# Editing a minibinder against a Flavobacterium T9SS type A sorting domain-containing protein

Target sequence: MLLQVDSYHLGNIPFEPNKIVSFYPNPVNDRITIQLSAIIQLQKAEIYNTLGQFVATETNADFTVNQLSNGVHPIKIKTSKGVIQKNFIKK

Starting binder sequence: SNFHIIRLPKEDVDVNNIKIEYGPYYDDSNGGLVVRILDDEVIVRLGNNDVIERVPIPPGYVADASILILKDEVVVIIEIKPA

Modelled complex:
């Protein structure tokens, strides 16, 4: 059973979930790319290790993660419109 | 892909206690928001032991969860997509 997608406003801007953030590759070996909707500006990404401890801040939308341990890593993506919290899988 | 969207008033969520977890269910909510991804469902918990949503994951599918922390609300977005 799946809920239908509704339009949501990020502030006064129409919200479409598939256009807010793309985060790839996932799983990832070496490098991650964050792609945001054109109306949302990346401020920084805060990366955490598999124990949930803060590891790094990235200000570019493209960065290396090959130094991280394998497993599930939280990431907080701070933007002009709010904070996006996701996980990525390092392999 | 199918999207499941859960909108919560920001005042109902301890925004410093938000988790997206994988694997077996634990009773570890402490006034926060937990999105737990299992093999066959996503469970969304808010506060102490309150399950507010369950989203099935059909065979051959996976879930991807994102949490948006906005000015006045917290939005949970669950994408169910082919594996």

The site centres on the target strand from G82 to N87. Binder I67 and I69 pair with its backbone at Q85 and V83, while binder D64 forms a salt bridge with target K86. Other binder side chains rest against target Y8, F15, P17 and V72. All structures and binding outcomes here come from computational prediction, and none is measured.

## 1. A65P

A65P raises predicted affinity. On the binder's pairing strand, alanine only grazes target Q85 and K86, whereas the proline backbone hydrogen-bonds to K86. The rigid ring may hold the strand in a shape suited to pairing, although the pose also shifts. The edit is kept.

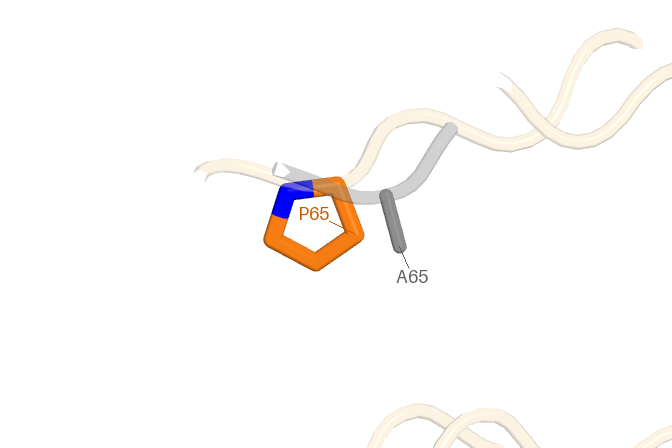
A65P, with the old side chain gray and the new one orange; target residues are blue in close-ups, but none is near enough to appear here. Here and below, any dashes link polar atoms that lie close in one sampled model; the text follows the consensus of the predictions, so the two can differ.

## 2. F3P

With F3P, predicted affinity stays level. Phenylalanine in the binder's first strand lies against target N18, while proline makes no lasting contact, so the ring seems to contribute little. F3 stays.

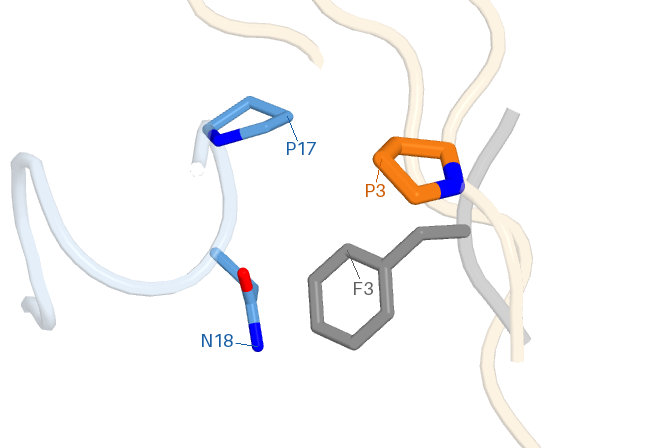
F3P beside target P17 and N18.

## 3. Y22N

Y22N leaves the modelled interaction about as strong. Both side chains, on the binder's second strand, only brush target V72 and N87, suggesting that the aromatic ring is dispensable. The edit is not adopted.

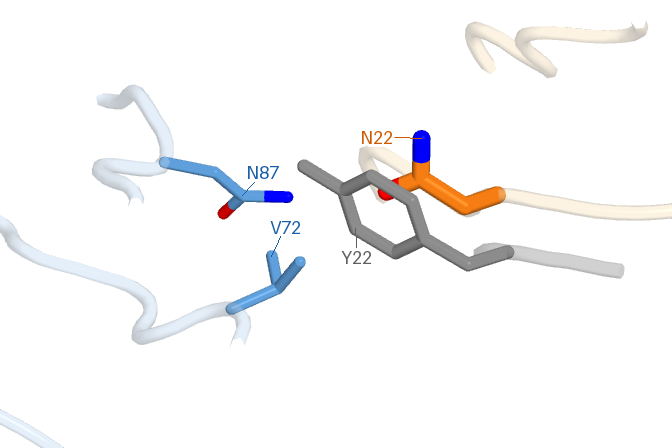
Y22N with target V72 and N87.

## 4. Y22W and D64L

Predicted affinity falls sharply with Y22W and D64L together. No reliable binding pose emerges. Leucine cannot reproduce the salt bridge from D64 to target K86, and tryptophan adds bulk near target V72 and N87. Either could be responsible, and both are dropped.

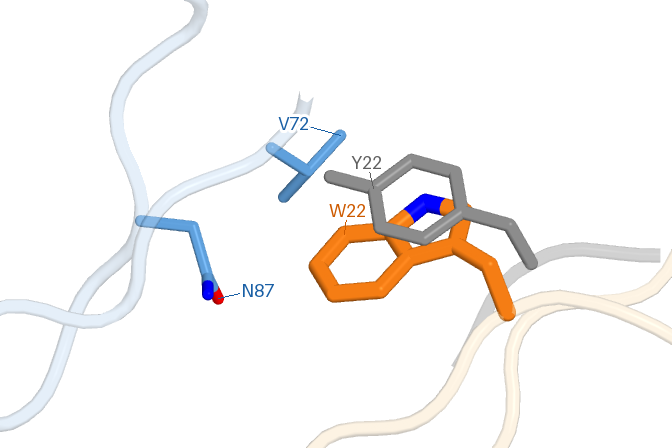
Y22W with target V72 and N87.

## 5. L70F

L70F makes the modelled interaction stronger. In the loop after the pairing strand, leucine scarcely reaches target K81, but phenylalanine settles against it as the pose adjusts. A broad, flat ring plausibly suits the nonpolar stem of lysine. F70 joins P65 in the best design so far.

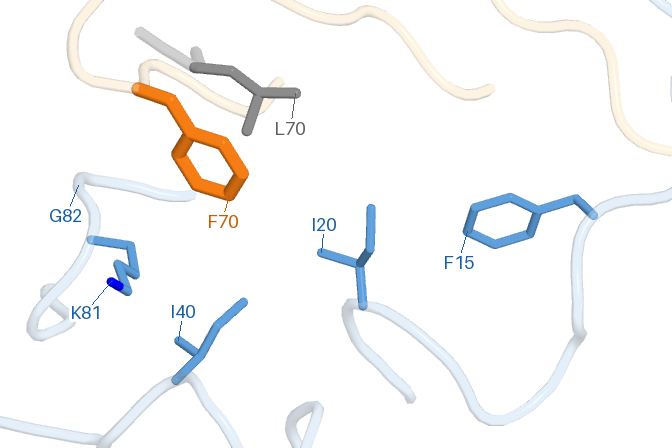
L70F among target F15, I20, I40, K81 and G82.

## 6. E53A and F70L

Combining E53A with F70L lowers predicted affinity. Binder position 53 remains peripheral, skimming target Q4 and now S7, while leucine at 70 gives up the close fit against target K81. This agrees with the previous candidate, though E53A may contribute too. Neither edit is retained.

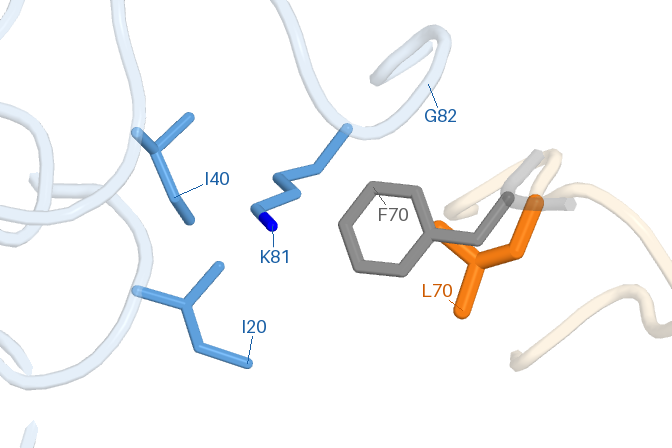
F70L near target I20, I40, K81 and G82.

## 7. N2E and Y22D

The pair N2E and Y22D has little effect on predicted affinity. Binder position 2 stays free of the target, and aspartate at 22 trades tyrosine's packing against target V72 and N87 for a glancing touch on V72. Binder D64 gains a hydrogen bond to target N26 as binder S66 loses one to K86, changes that may offset each other. Both edits are set aside.

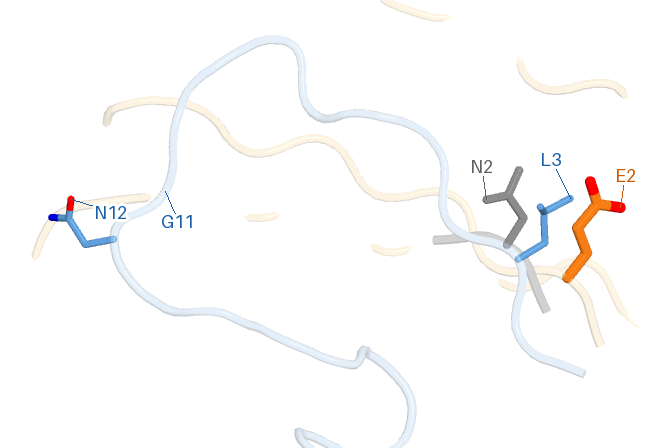
N2E near target L3, G11 and N12.

## 8. K71R

Predicted affinity holds steady with K71R. Arginine preserves a long, positively charged side chain in this binder loop and, like lysine, makes only marginal contact with target K81. K71 remains.

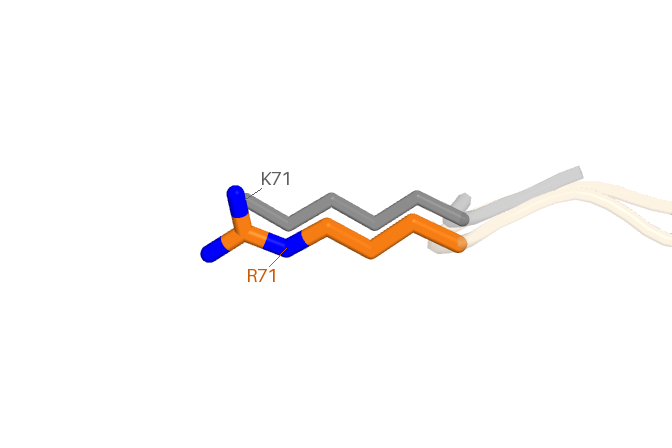
K71R, with no target residue close enough to draw.

## 9. H4N

After H4N, the modelled interaction is essentially unchanged. Neither residue at this first-strand position engages the target consistently, which probably explains the tolerance. The edit is not carried forward.

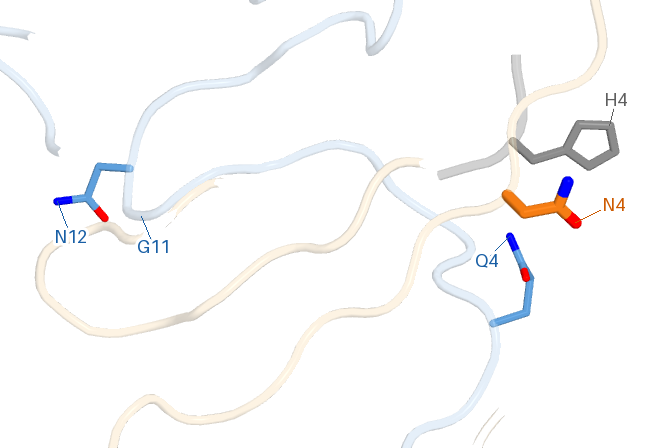
H4N near target Q4, G11 and N12.

## 10. L68F

L68F weakens the modelled interaction. From the pairing strand, leucine fits against target I20 and I84; phenylalanine keeps those contacts and adds V21, with a shift in pose. The extra contact does not help, suggesting that this hydrophobic patch is selective about shape. L68 stays.

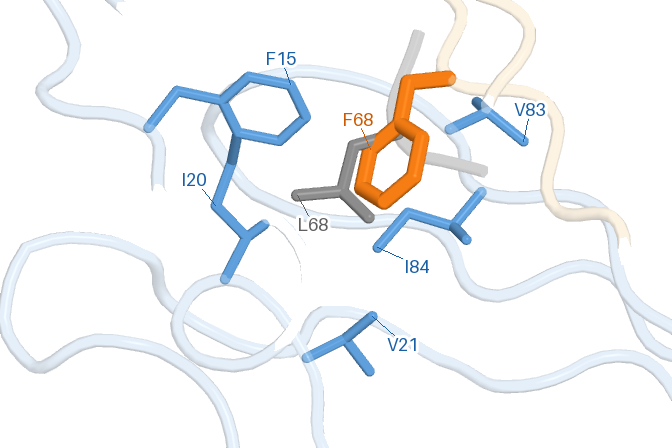
L68F among target F15, I20, V21, V83 and I84.

## 11. F70Y

F70Y causes a large fall in predicted affinity. The ring leaves target K81 and lies against target I13 in a shifted pose. The added hydroxyl may be too bulky or polar for the space that phenylalanine occupies. The edit is rejected.

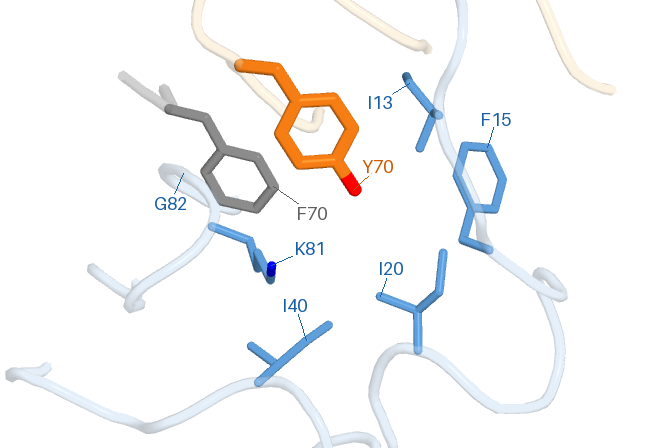
F70Y with target I13, F15, I20, I40, K81 and G82.

## 12. R7W and S66T

With R7W and S66T, predicted affinity rises. In the binder's first strand, arginine just reaches target S7, whereas tryptophan rests on target Y8. Threonine at 66 keeps serine's hydrogen bond and packing with target K86, and binder I18 gains a backbone hydrogen bond to target Q85. Aromatic packing and threonine's preference for strands could each help, but their effects are not separated. Both edits enter the best design so far.

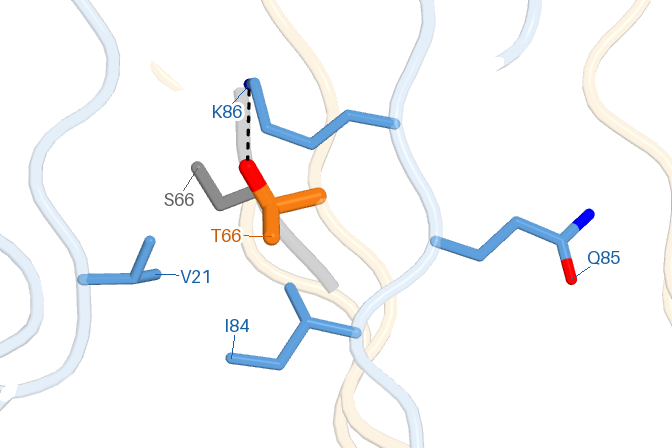
S66T with target V21, I84, Q85 and K86.

## 13. K71E

The modelled interaction gets weaker with K71E. Glutamate, like lysine, only grazes target K81, and placing an opposite charge there yields no salt bridge. The contacts do not explain the loss. K71 is retained.

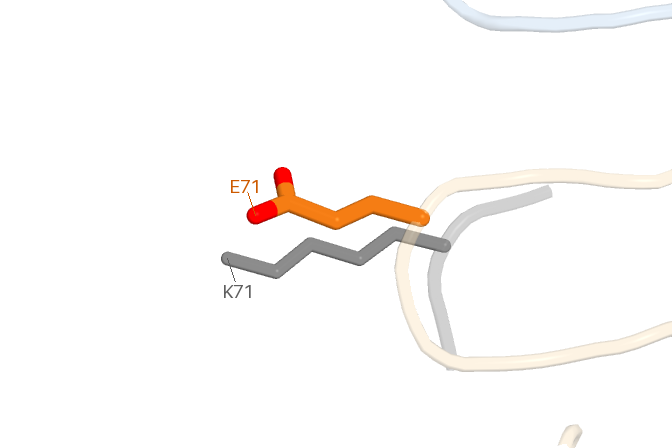
K71E, with no target residue within drawing range.

## 14. V62R

Predicted affinity falls with V62R. Valine, early in the pairing strand, has no persistent target contact, and arginine merely brushes target N26 and I89. A long, charged side chain may support the binder's strand less well, but the contacts give no clear cause. The edit is discarded.

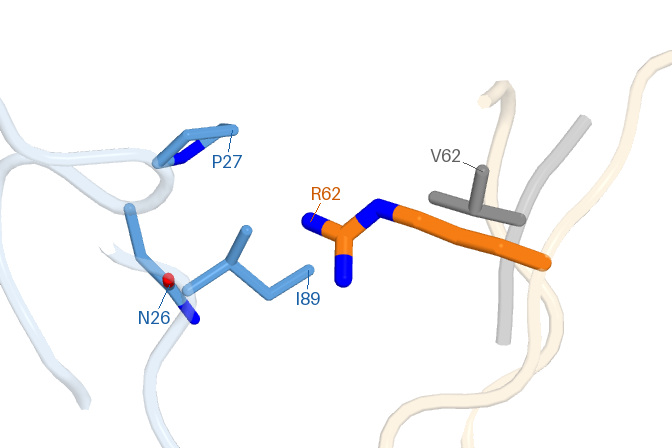
V62R near target N26, P27 and I89.

## 15. K19D

K19D makes no appreciable difference to predicted affinity. Lysine on the binder's second strand stays clear of the target, and aspartate touches target Q85 only lightly, so charge here appears unimportant. K19 stays.

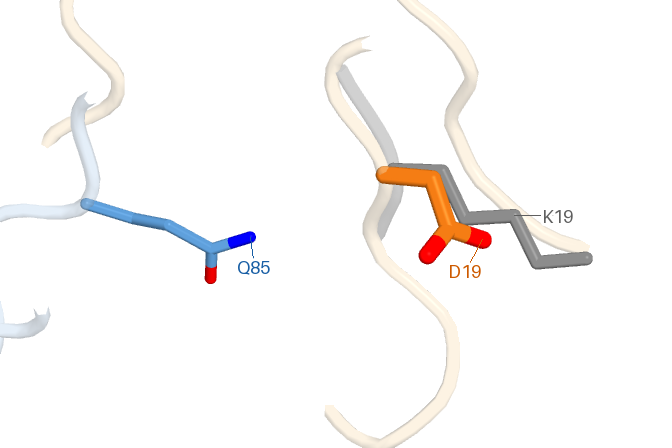
K19D beside target Q85.

## 16. K71V

K71V reduces predicted affinity. The faint contact with target K81 persists, again leaving the loss unexplained. Since arginine is tolerated while glutamate and valine are not, a long, positive side chain may benefit this binder loop indirectly. Valine is not adopted.

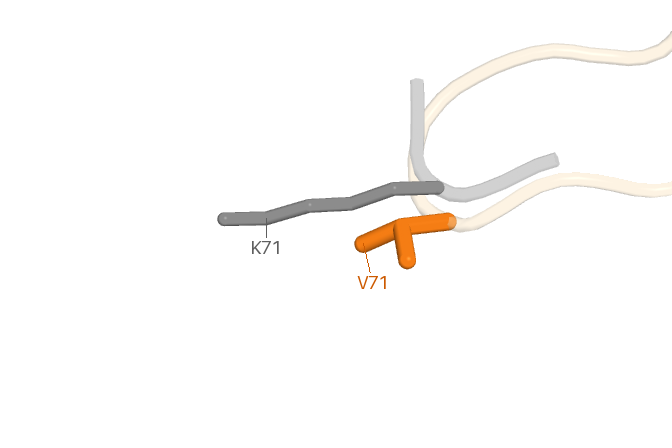
K71V, with no target residue near enough to show.

## 17. L68I

With L68I, the modelled interaction becomes far weaker. Isoleucine still meets target I20 and I84, but binder W7 loses target Y8 and binder F70 loses target K81 and G82. Branching next to the backbone may alter how the strand sits, disturbing contacts elsewhere. Leucine is kept.

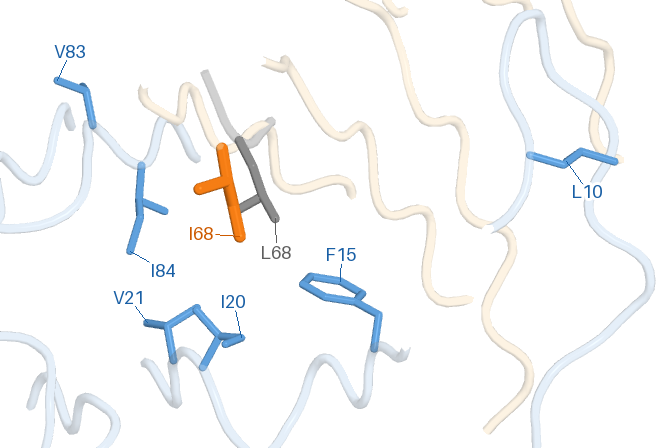
L68I among target L10, F15, I20, V21, V83 and I84.

## The resulting design

Candidate 12 is the best overall, carrying R7W, A65P, S66T and L70F. Its interface is modelled with confidence, and its predicted affinity is far above that of the starting design.

Final binder sequence: SNFHIIWLPKEDVDVNNIKIEYGPYYDDSNGGLVVRILDDEVIVRLGNNDVIERVPIPPGYVADPTILIFKDEVVVIIEIKPA

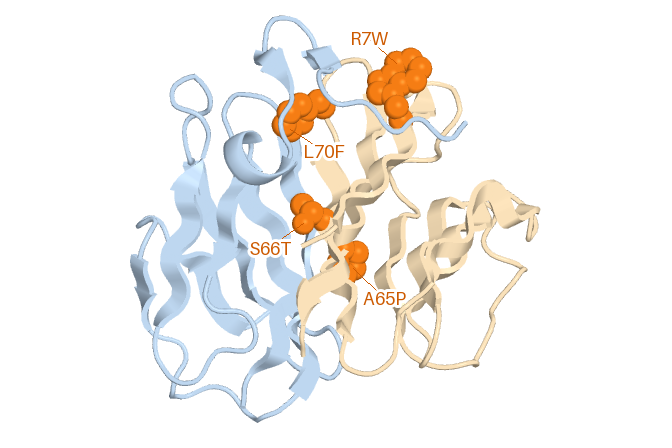
The final complex, with the target pale blue, the binder pale orange and side chains that differ from the start as orange spheres.

## What the predictions favor

The predictions favor a binder strand paired with the target from V83 to K86, through the backbones of binder P65, I67 and I69, with support from I18. Target K86 is met by an acid at binder position 64 and a small hydroxyl side chain at 66, while binder I5 and I77 cover target F15 and P17.

Shape appears to matter beyond hydrophobicity. Leucine at binder 68 suits target I20 and I84 better than phenylalanine or isoleucine. Phenylalanine at binder 70 suits target K81 and G82 better than leucine or, especially, tyrosine. Tryptophan at 7, against target Y8, is favored together with threonine at 66.

Binder positions 2, 3, 4 and 19 tolerate the edits tried, and 22 accepts small polar residues. The predictions argue for keeping lysine or arginine at 71, and for avoiding glutamate or valine there, arginine at 62, and the combination of Y22W with D64L.